Mutating a nanobody against a bacterial invasion associated locus B family protein

Target, an invasion associated locus B family protein: MKKIILINLISLFFLSFANANDPKSIGKFKNWETFTYDDGKGKICFAQTIPLERSPKNFVRKPSRLFVTFRKSEKIRDEVSVTSGHEYKSSSVTATSGKNEFSMFSQGNFAWLIDREEEASLIKTMKKASRLSILAKANNGRQTKDLYSMMGFTKAYNAAKKNCA

Starting nanobody, numbered sequentially: EVQLVESGGGLVQAGGSLRLSCAASGSALSSYISRWYRQAPGKQRELVASISYSGSTYYVDSVKGRFTISRDNAENTLYLQMNSLKPEDTAVYYCWDHDPGPFRPSYWGQGTQVTVSS

This is the structural model for those sequences.
């Protein structure tokens, strides 16, 4: 009885997994890649990249990712978010490119911008710059720096915007 | 994980007021954007109002000037002050919150019923 229920549950479970689909790539643009998926509540598009360099090399942490996300049905646009693969110490996350500096709010292992004008300014910077650094502190007091390439960002961003705007 | 619980709904005469509350537990309300939605019988769920952490607000035209969204970060609570209520405001009202990130969820409350009688 439990094994027969498990077979039926596995069948329903696979249908549930299919509805919570893995993201599908809609283009790779140098260092950036754009994805789409449907989370069961609507279409989501995001551009993402991984860092060129992670410092310090002797700090084992989860993968780093930088994102710009659009959610079509919820009308979320230009959502910049980042993870450095560790829990953030509060008020410690900064995005920098040359003289441009952006303080990011953090909760848990994700950081983002709370000011709409600063978020737009960061995206403008990302379209113009070659690189962006994310500086942070972990809860354990260790400092991290992730260096991201902006090569291909504008095309990846436009692909996400076109598919979910 | 954020858990959202609405309260403050009920039956009210047209022209009256209600104040909805949405208490967050498990963690704080997002420092990005929080919203109120509503769903009338037989209709799709629709946005009513949004508020960012910095206090920027948006309202749909049908409630503008009558409804006020606010948040109290110390109490971890989202509010909707509804004034000059009309029968067409009758709906289940939901609070909504969202963790930024492409794989991070949106959270919905269970809803609170608002009924406006003529």
């Amino acid at each position: 009885m439990k094994k027969i229920i498990l077979i039926n549950l596995i069948s329903l479970f696979f249908l549930s997994f299919a509805n919570a689909n893995d993201p599908k790539s809609i283009g790779k643009f140098k260092n950036w890649e754009t994805f789409t998926y449907d989370d069961g509540k609507g279409k989501i598009c995001f551009a993402q990249t991984i860092p060129l360099e992670r410092s310090p090399k002797n700090f084992v942490r989860k993968p780093s990712r930088l994102f710009v996300t659009f959610r079509k049905s919820e009308k979320i646009r230009d959502e910049v978010s980042v993870t450095s693969g560790h829990e953030y110490k509060s008020s410690s996350v900064t995005a920098t490119s040359g003289k441009n500096e952006f303080s990011m709010f953090s909760q848990g292992n994700f950081a983002w911008l709370i000011d709409r004008e600063e978020e737009a300014s960061l995206i403008k910077t990302m379209k113009k710059a070659s690189r962006l650094s994310i500086l942070a502190k972990a809860n354990n007091g260790r400092q991290t720096k992730d260096l991201y390439s902006m090569m291909g960002f504008t095309k990846a961003y436009n692909a996400a915007k076109k598919n979910c705007a | 994980e954020v858990q959202l619980v609405e309260s403050g709904g009920g039956l009210v005469q047209a022209g009256g007021s209600l104040r909805l509350s949405c208490a967050a537990s498990g963690s704080a309300l997002s420092s990005y954007i929080s919203r109120w939605y509503r769903q009338a019988p037989g209709k799709q769920r629709e946005l009513v109002a949004s508020i960012s952490y910095s206090g920027s607000t948006y309202y749909v035209d049908s409630v503008k000037g009558r409804f006020t969204i606010s948040r109290d970060n110390a109490e971890n609570t989202l509010y909707l002050q509804m004034n000059s209520l009309k029968p067409e405001d009758t709906a289940v009202y939901y609070c909504w919150d969202h963790d930024p990130g492409p794989f991070r969820p949106s959270y919905w409350g269970q809803g609170t019923q608002v009924t406006v009688s003529s």

All structures and effects described here were computed, and none has been confirmed by experiment.

Variant 1 introduced Y32->T/P100->L into the starting nanobody, the first incumbent. In CDR1, Y32 had rested against target I76, E79 and W112 and hydrogen bonded to target E119, while P100 in CDR3 had lain against the same E79 and W112. With both mutations, the complex was predicted to be far less stable. The variant could not be placed reliably on the target. Threonine lacks tyrosine's reach and leucine lacks proline's rigidity, so either change could have been responsible.

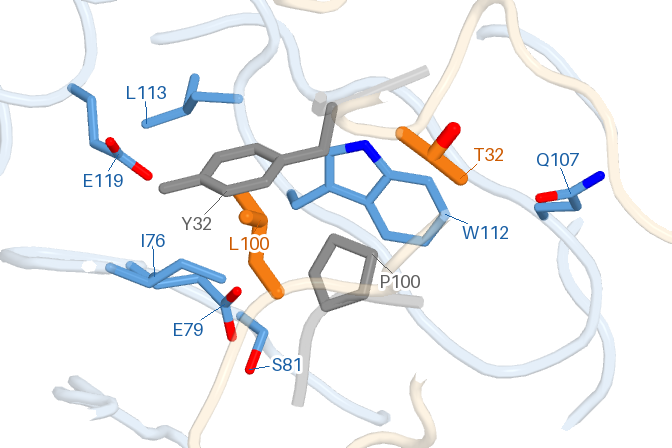
Y32->T/P100->L overlaid on the earlier design's pose near target I76, E79, W112 and E119, with old side chains gray, new ones orange and target residues blue. Only one of the repeated predictions is pictured each time, with dashes for its possible hydrogen bonds; the description keeps to bonds found in a majority of the models.

Variant 2 made W96->Y/H98->D/P100->L, all in CDR3. W96 had leaned on and hydrogen bonded to target E74, H98 had touched target R71 and hydrogen bonded to target E79, and P100 had met target E79 and W112. Once these were made, the binder was expected to grip much more loosely than the incumbent. Its position on the target became uncertain. An aspartate near the target's acidic E74 and E79 may have been repelled, although the other mutations clouded that reading.

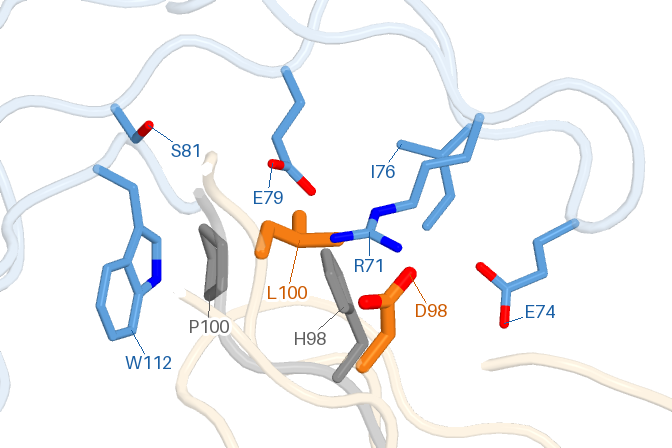
P100->L and H98->D overlaid on the earlier design's pose, with target R71, E74, E79 and W112.

Variant 3 carried only G101->K. The backbone of this CDR3 glycine had hydrogen bonded to target R71 and E79. In terms of predicted binding, the mutation was a large step backward, and no dependable binding arrangement emerged. Glycine takes little room and adopts backbone angles that other residues resist, so a side chain here probably crowded the target or distorted the loop.

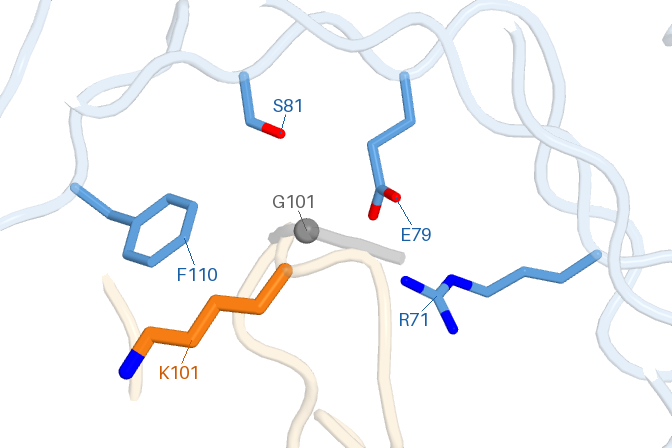
G101->K beside target R71, E79, S81 and F110.

Variant 4 combined F103->L/R104->S in CDR3. F103 had nestled against target P23, Y37 and F46, while R104 had lain along target F110 and made a backbone hydrogen bond to target R71. With this pair in place, computed binding went down sharply, leaving the new contacts unresolved. Both replacements were smaller and plausibly covered the target's aromatic residues less well, but their effects could not be separated.

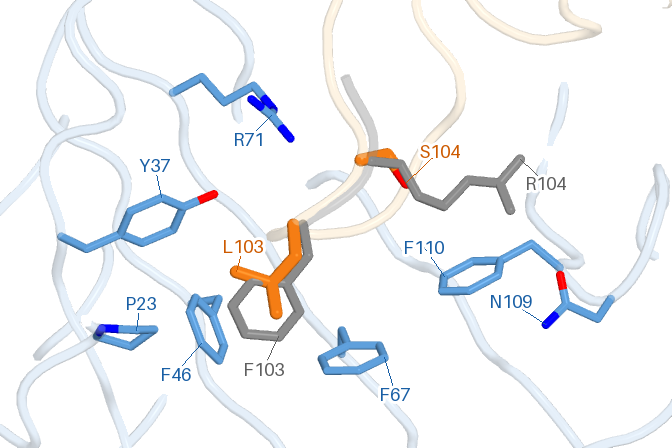
F103->L/R104->S with target P23, Y37, F46, R71 and F110.

Variant 5 paired S30->H/G101->K. S30 in CDR1 had only grazed target W112, whereas G101 had supplied backbone hydrogen bonds to target R71 and E79. The double substitution greatly reduced predicted affinity and gave no trustworthy complex. Lysine at 101 had done as much alone, so the result showed only that histidine at 30 did not rescue it.

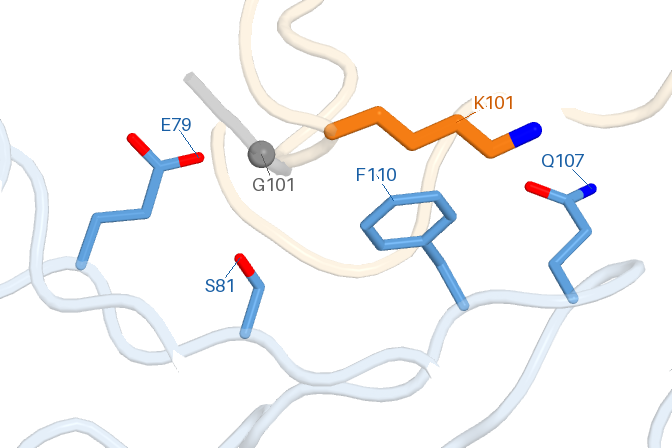
G101->K near target E79, S81, Q107 and F110.

Variant 6 tested Y32->F/G101->L. Y32 had contacted target I76, E79, W112 and E119, and G101 had held its backbone against target R71 and E79. With these mutations, the modelled complex was much less stable, and the binder found no well-defined position. Phenylalanine lacks the hydroxyl needed to hydrogen bond to target E119, but the loss of the glycine may have been enough by itself.

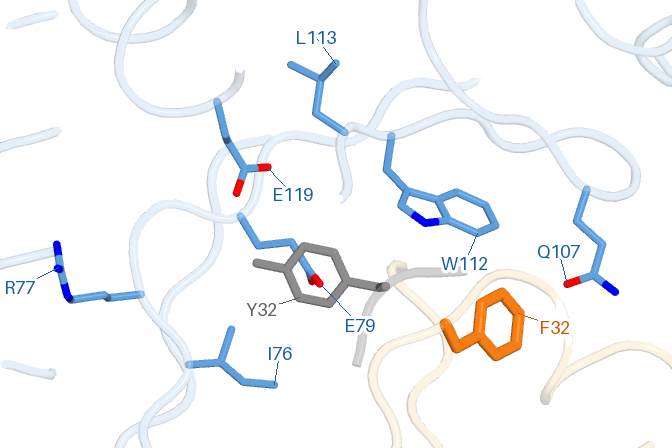
Y32->F with target I76, E79, W112 and E119.

Variant 7 brought in S30->M/P100->Y. S30 had been at the fringe of target W112, and P100 had sat against both that ring and target E79. After the exchange, the binder was predicted to hold the target far more loosely than the incumbent did. No new contacts could be assigned with confidence. Every variant replacing P100 had fared badly, suggesting that its compact ring shaped the loop, though it was never mutated alone.

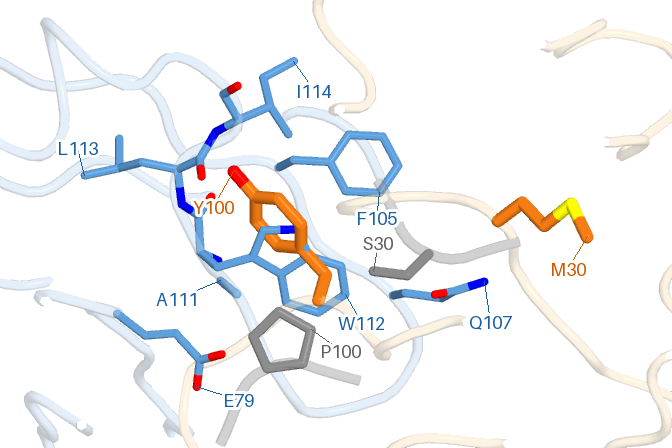
S30->M/P100->Y overlaid on the earlier design's pose, with target E79, F105, Q107 and W112.

Variant 8 made the single mutation A28->T in CDR1, where alanine had brushed target Q107. For predicted binding, this was an improvement, and the variant became the incumbent. Threonine still made only marginal contact with target Q107. Elsewhere, binder Y32 settled against target E119 and binder R35 gained a hydrogen bond to the backbone of target K75, while binder P102 lost its backbone bond to target R71. The contacts at 28 did not explain the gain, which may have come from a small shift in how the loops sat.

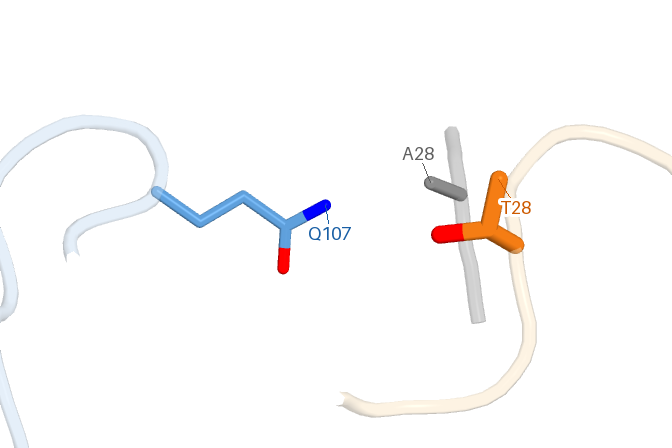
A28->T next to target Q107.

Variant 9 applied T28->H/W96->N/G101->Q to the new incumbent. T28 had skimmed target Q107, W96 had hydrogen bonded to target E74 and touched target I76, and the G101 backbone had bonded to target R71 and E79. With all of these made, computed binding fell steeply and the docking became unreliable. Replacing the glycine was again a likely cause, possibly compounded by the loss of tryptophan's broad surface.

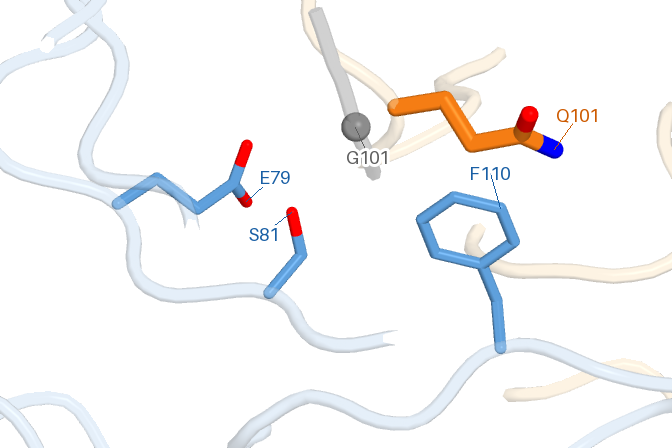
G101->Q with target E79, S81 and F110.

Variant 10 changed only S54->D in CDR2, where serine had lightly touched target I114. The substitution reduced predicted affinity. The aspartate found no lasting partner. Binder H98 gained a hydrogen bond to target R71, but binder R104 lost its backbone bond to that residue and binder R35 lost its bond to target K75. An unpaired charge near the target's hydrophobic I114 and acidic D115 probably offered nothing to offset its cost.

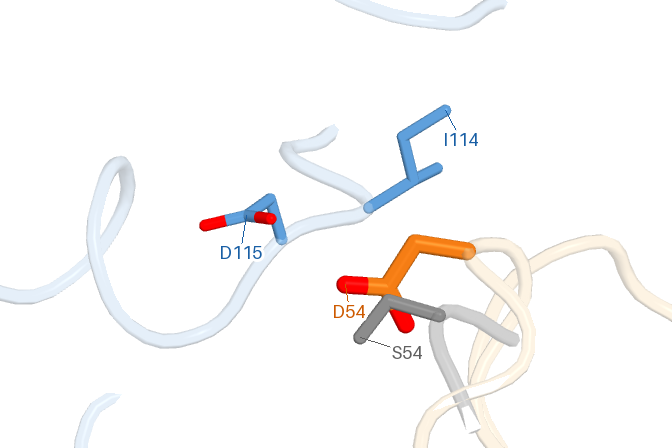
S54->D near target I114 and D115.

Variant 11 joined S54->D/H98->R. In the incumbent, S54 had just reached target I114, and H98 had lain against target R71 and I76 while hydrogen bonding to target E79. With both mutations, the complex was predicted to be more stable, and this variant took over as incumbent. R98 formed a salt bridge with target E74, despite resting against the like-charged target R71, and D54 now formed one with target R116. Binder S52 also bonded to target R116, and binder I33 and Y53 met target I76 and D115, respectively. Binder Y32 lost contact with target E119, and binder R35 with target K75. Since only the arginine distinguished this variant from the previous one, it may have reseated the binder so that the aspartate could pair.

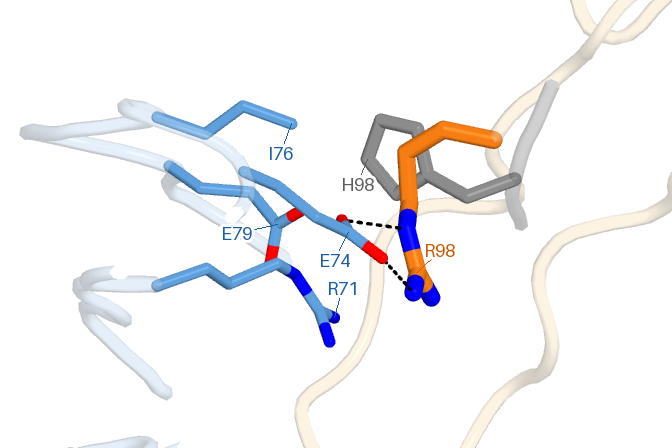
H98->R among target R71, E74, I76 and E79.

Variant 12 rewrote the CDR3 tip with D99->N/G101->P/P102->G. D99 had been in faint contact with target R71 and E79, to which the G101 backbone had bonded. P102 had fitted against target F46 and F67, with a backbone hydrogen bond to target Y37. Once rewritten, the binder was expected to grip far more weakly than the incumbent, and no convincing complex formed. Proline has no backbone NH to donate and glycine has no ring to bury, so swapping them probably disrupted both the turn and its contacts.

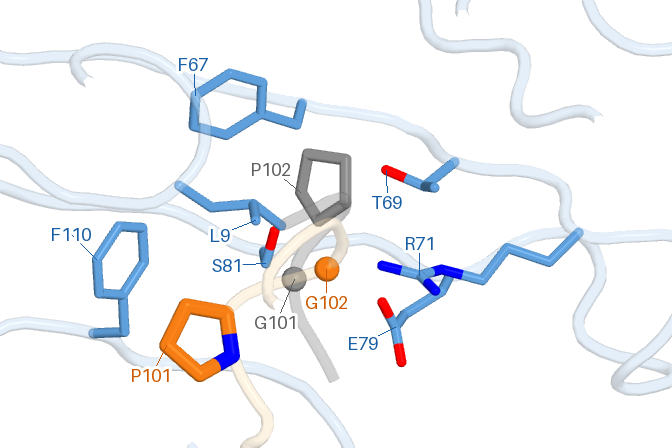
G101->P and P102->G with target F67, T69, R71 and E79.

Variant 13 introduced S31->L/Y32->R in CDR1 together with S52->N in CDR2. S31 had touched target F105, Y32 had rested on target I76, E79 and W112, and S52 had hydrogen bonded to target R116. In predicted binding, this was a step forward, and the variant became the incumbent. L31 lay across target F105 and I114, and R32 formed salt bridges with target E79 and E119, while N52 kept only a glancing contact with target R116. Binder S30 settled on target W112 and the backbones of binder P102 and R104 bonded to target R71 again, although binder I33 left target I76. A hydrophobic side chain on a greasy patch and a positive one between acids both made chemical sense, but this comparison could not divide the credit.

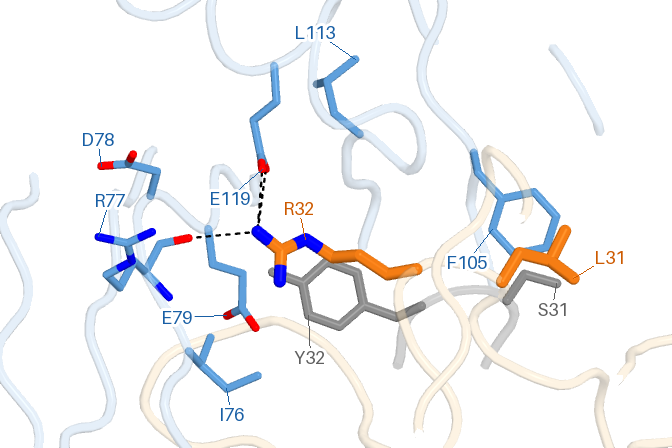
S31->L/Y32->R with target I76, E79, F105 and E119.

Variant 14 made the reversion L31->S, removing the leucine that had covered target F105 and I114. With serine restored, computed binding dropped sharply. S31 still touched target F105 and made a backbone hydrogen bond to target W112, but it did not reach target I114. Binder S27 and T28 also lost their hydrogen bonds to target Q107. Leucine therefore mattered in this background, probably by both covering the hydrophobic patch and holding CDR1 in position.

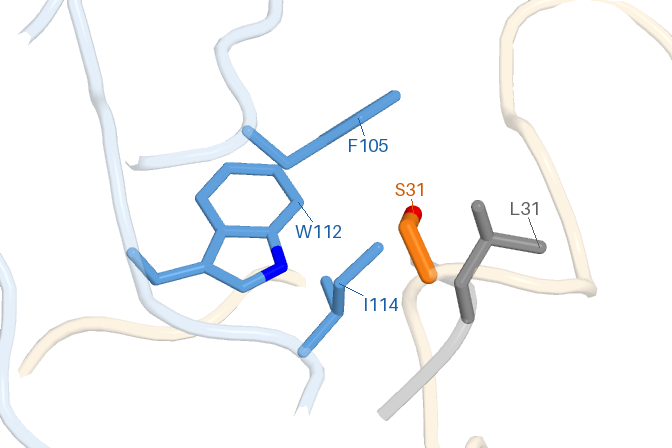
L31->S beside target F105, W112 and I114.

Variant 15 combined R32->L/Y53->H/F103->Y, spanning the three CDRs. R32 had paired with target E79 and E119, Y53 had lain against target I114 and D115, and F103 had sat against target P23, Y37 and F46. These substitutions greatly reduced predicted affinity and left the binder's placement in doubt. Lost salt bridges, a smaller ring at 53 or a hydroxyl in the hydrophobic site at 103 could each have contributed.

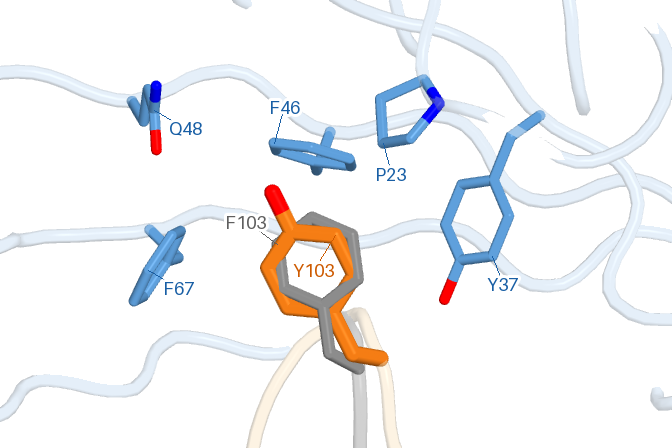
F103->Y with target P23, Y37, F46 and F67.

The best design overall was variant 13, which carried A28->T/S31->L/Y32->R/S52->N/S54->D/H98->R and was predicted to bind far better than the starting nanobody, with a confidently modelled interface.

Final sequence: EVQLVESGGGLVQAGGSLRLSCAASGSTLSLRISRWYRQAPGKQRELVASINYDGSTYYVDSVKGRFTISRDNAENTLYLQMNSLKPEDTAVYYCWDRDPGPFRPSYWGQGTQVTVSS

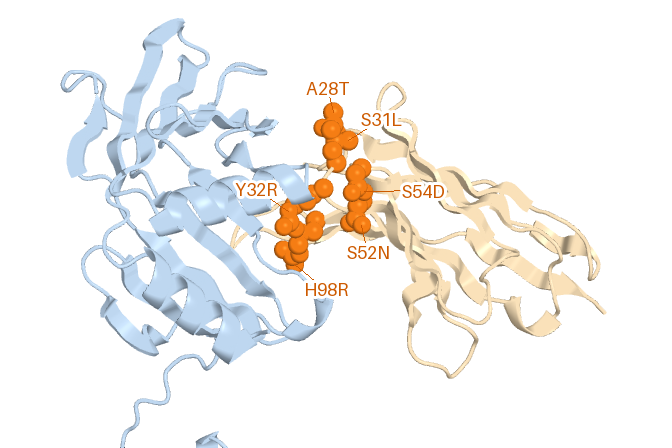
The final complex, with the target pale blue, the binder pale orange and the side chains that differ from the start shown as orange spheres.

Against this target, the predictions favored keeping the binder's CDR3 tip intact. That meant P100 against target E79 and W112, P102 and F103 on the aromatic patch around target Y37 and F46, and R104 along target F110. The clearest case was G101, whose backbone bonded to target R71 and E79. Every variant with a side chain there fared far worse, whereas the neighboring residues were only ever tested in combinations.

Around that core, the predictions favored a hydrophobic leucine at binder position 31 for target F105 and I114, and threonine at 28, which in the final design hydrogen bonded to target Q107. They also favored designs with complementary charges: binder R32 for target E79 and E119, binder R98 for target E74, and binder D54 for target R116. The value of N52 remained unknown. The changes to avoid were altering the CDR3 tip, shrinking L31 back to serine, and adding D54 without R98.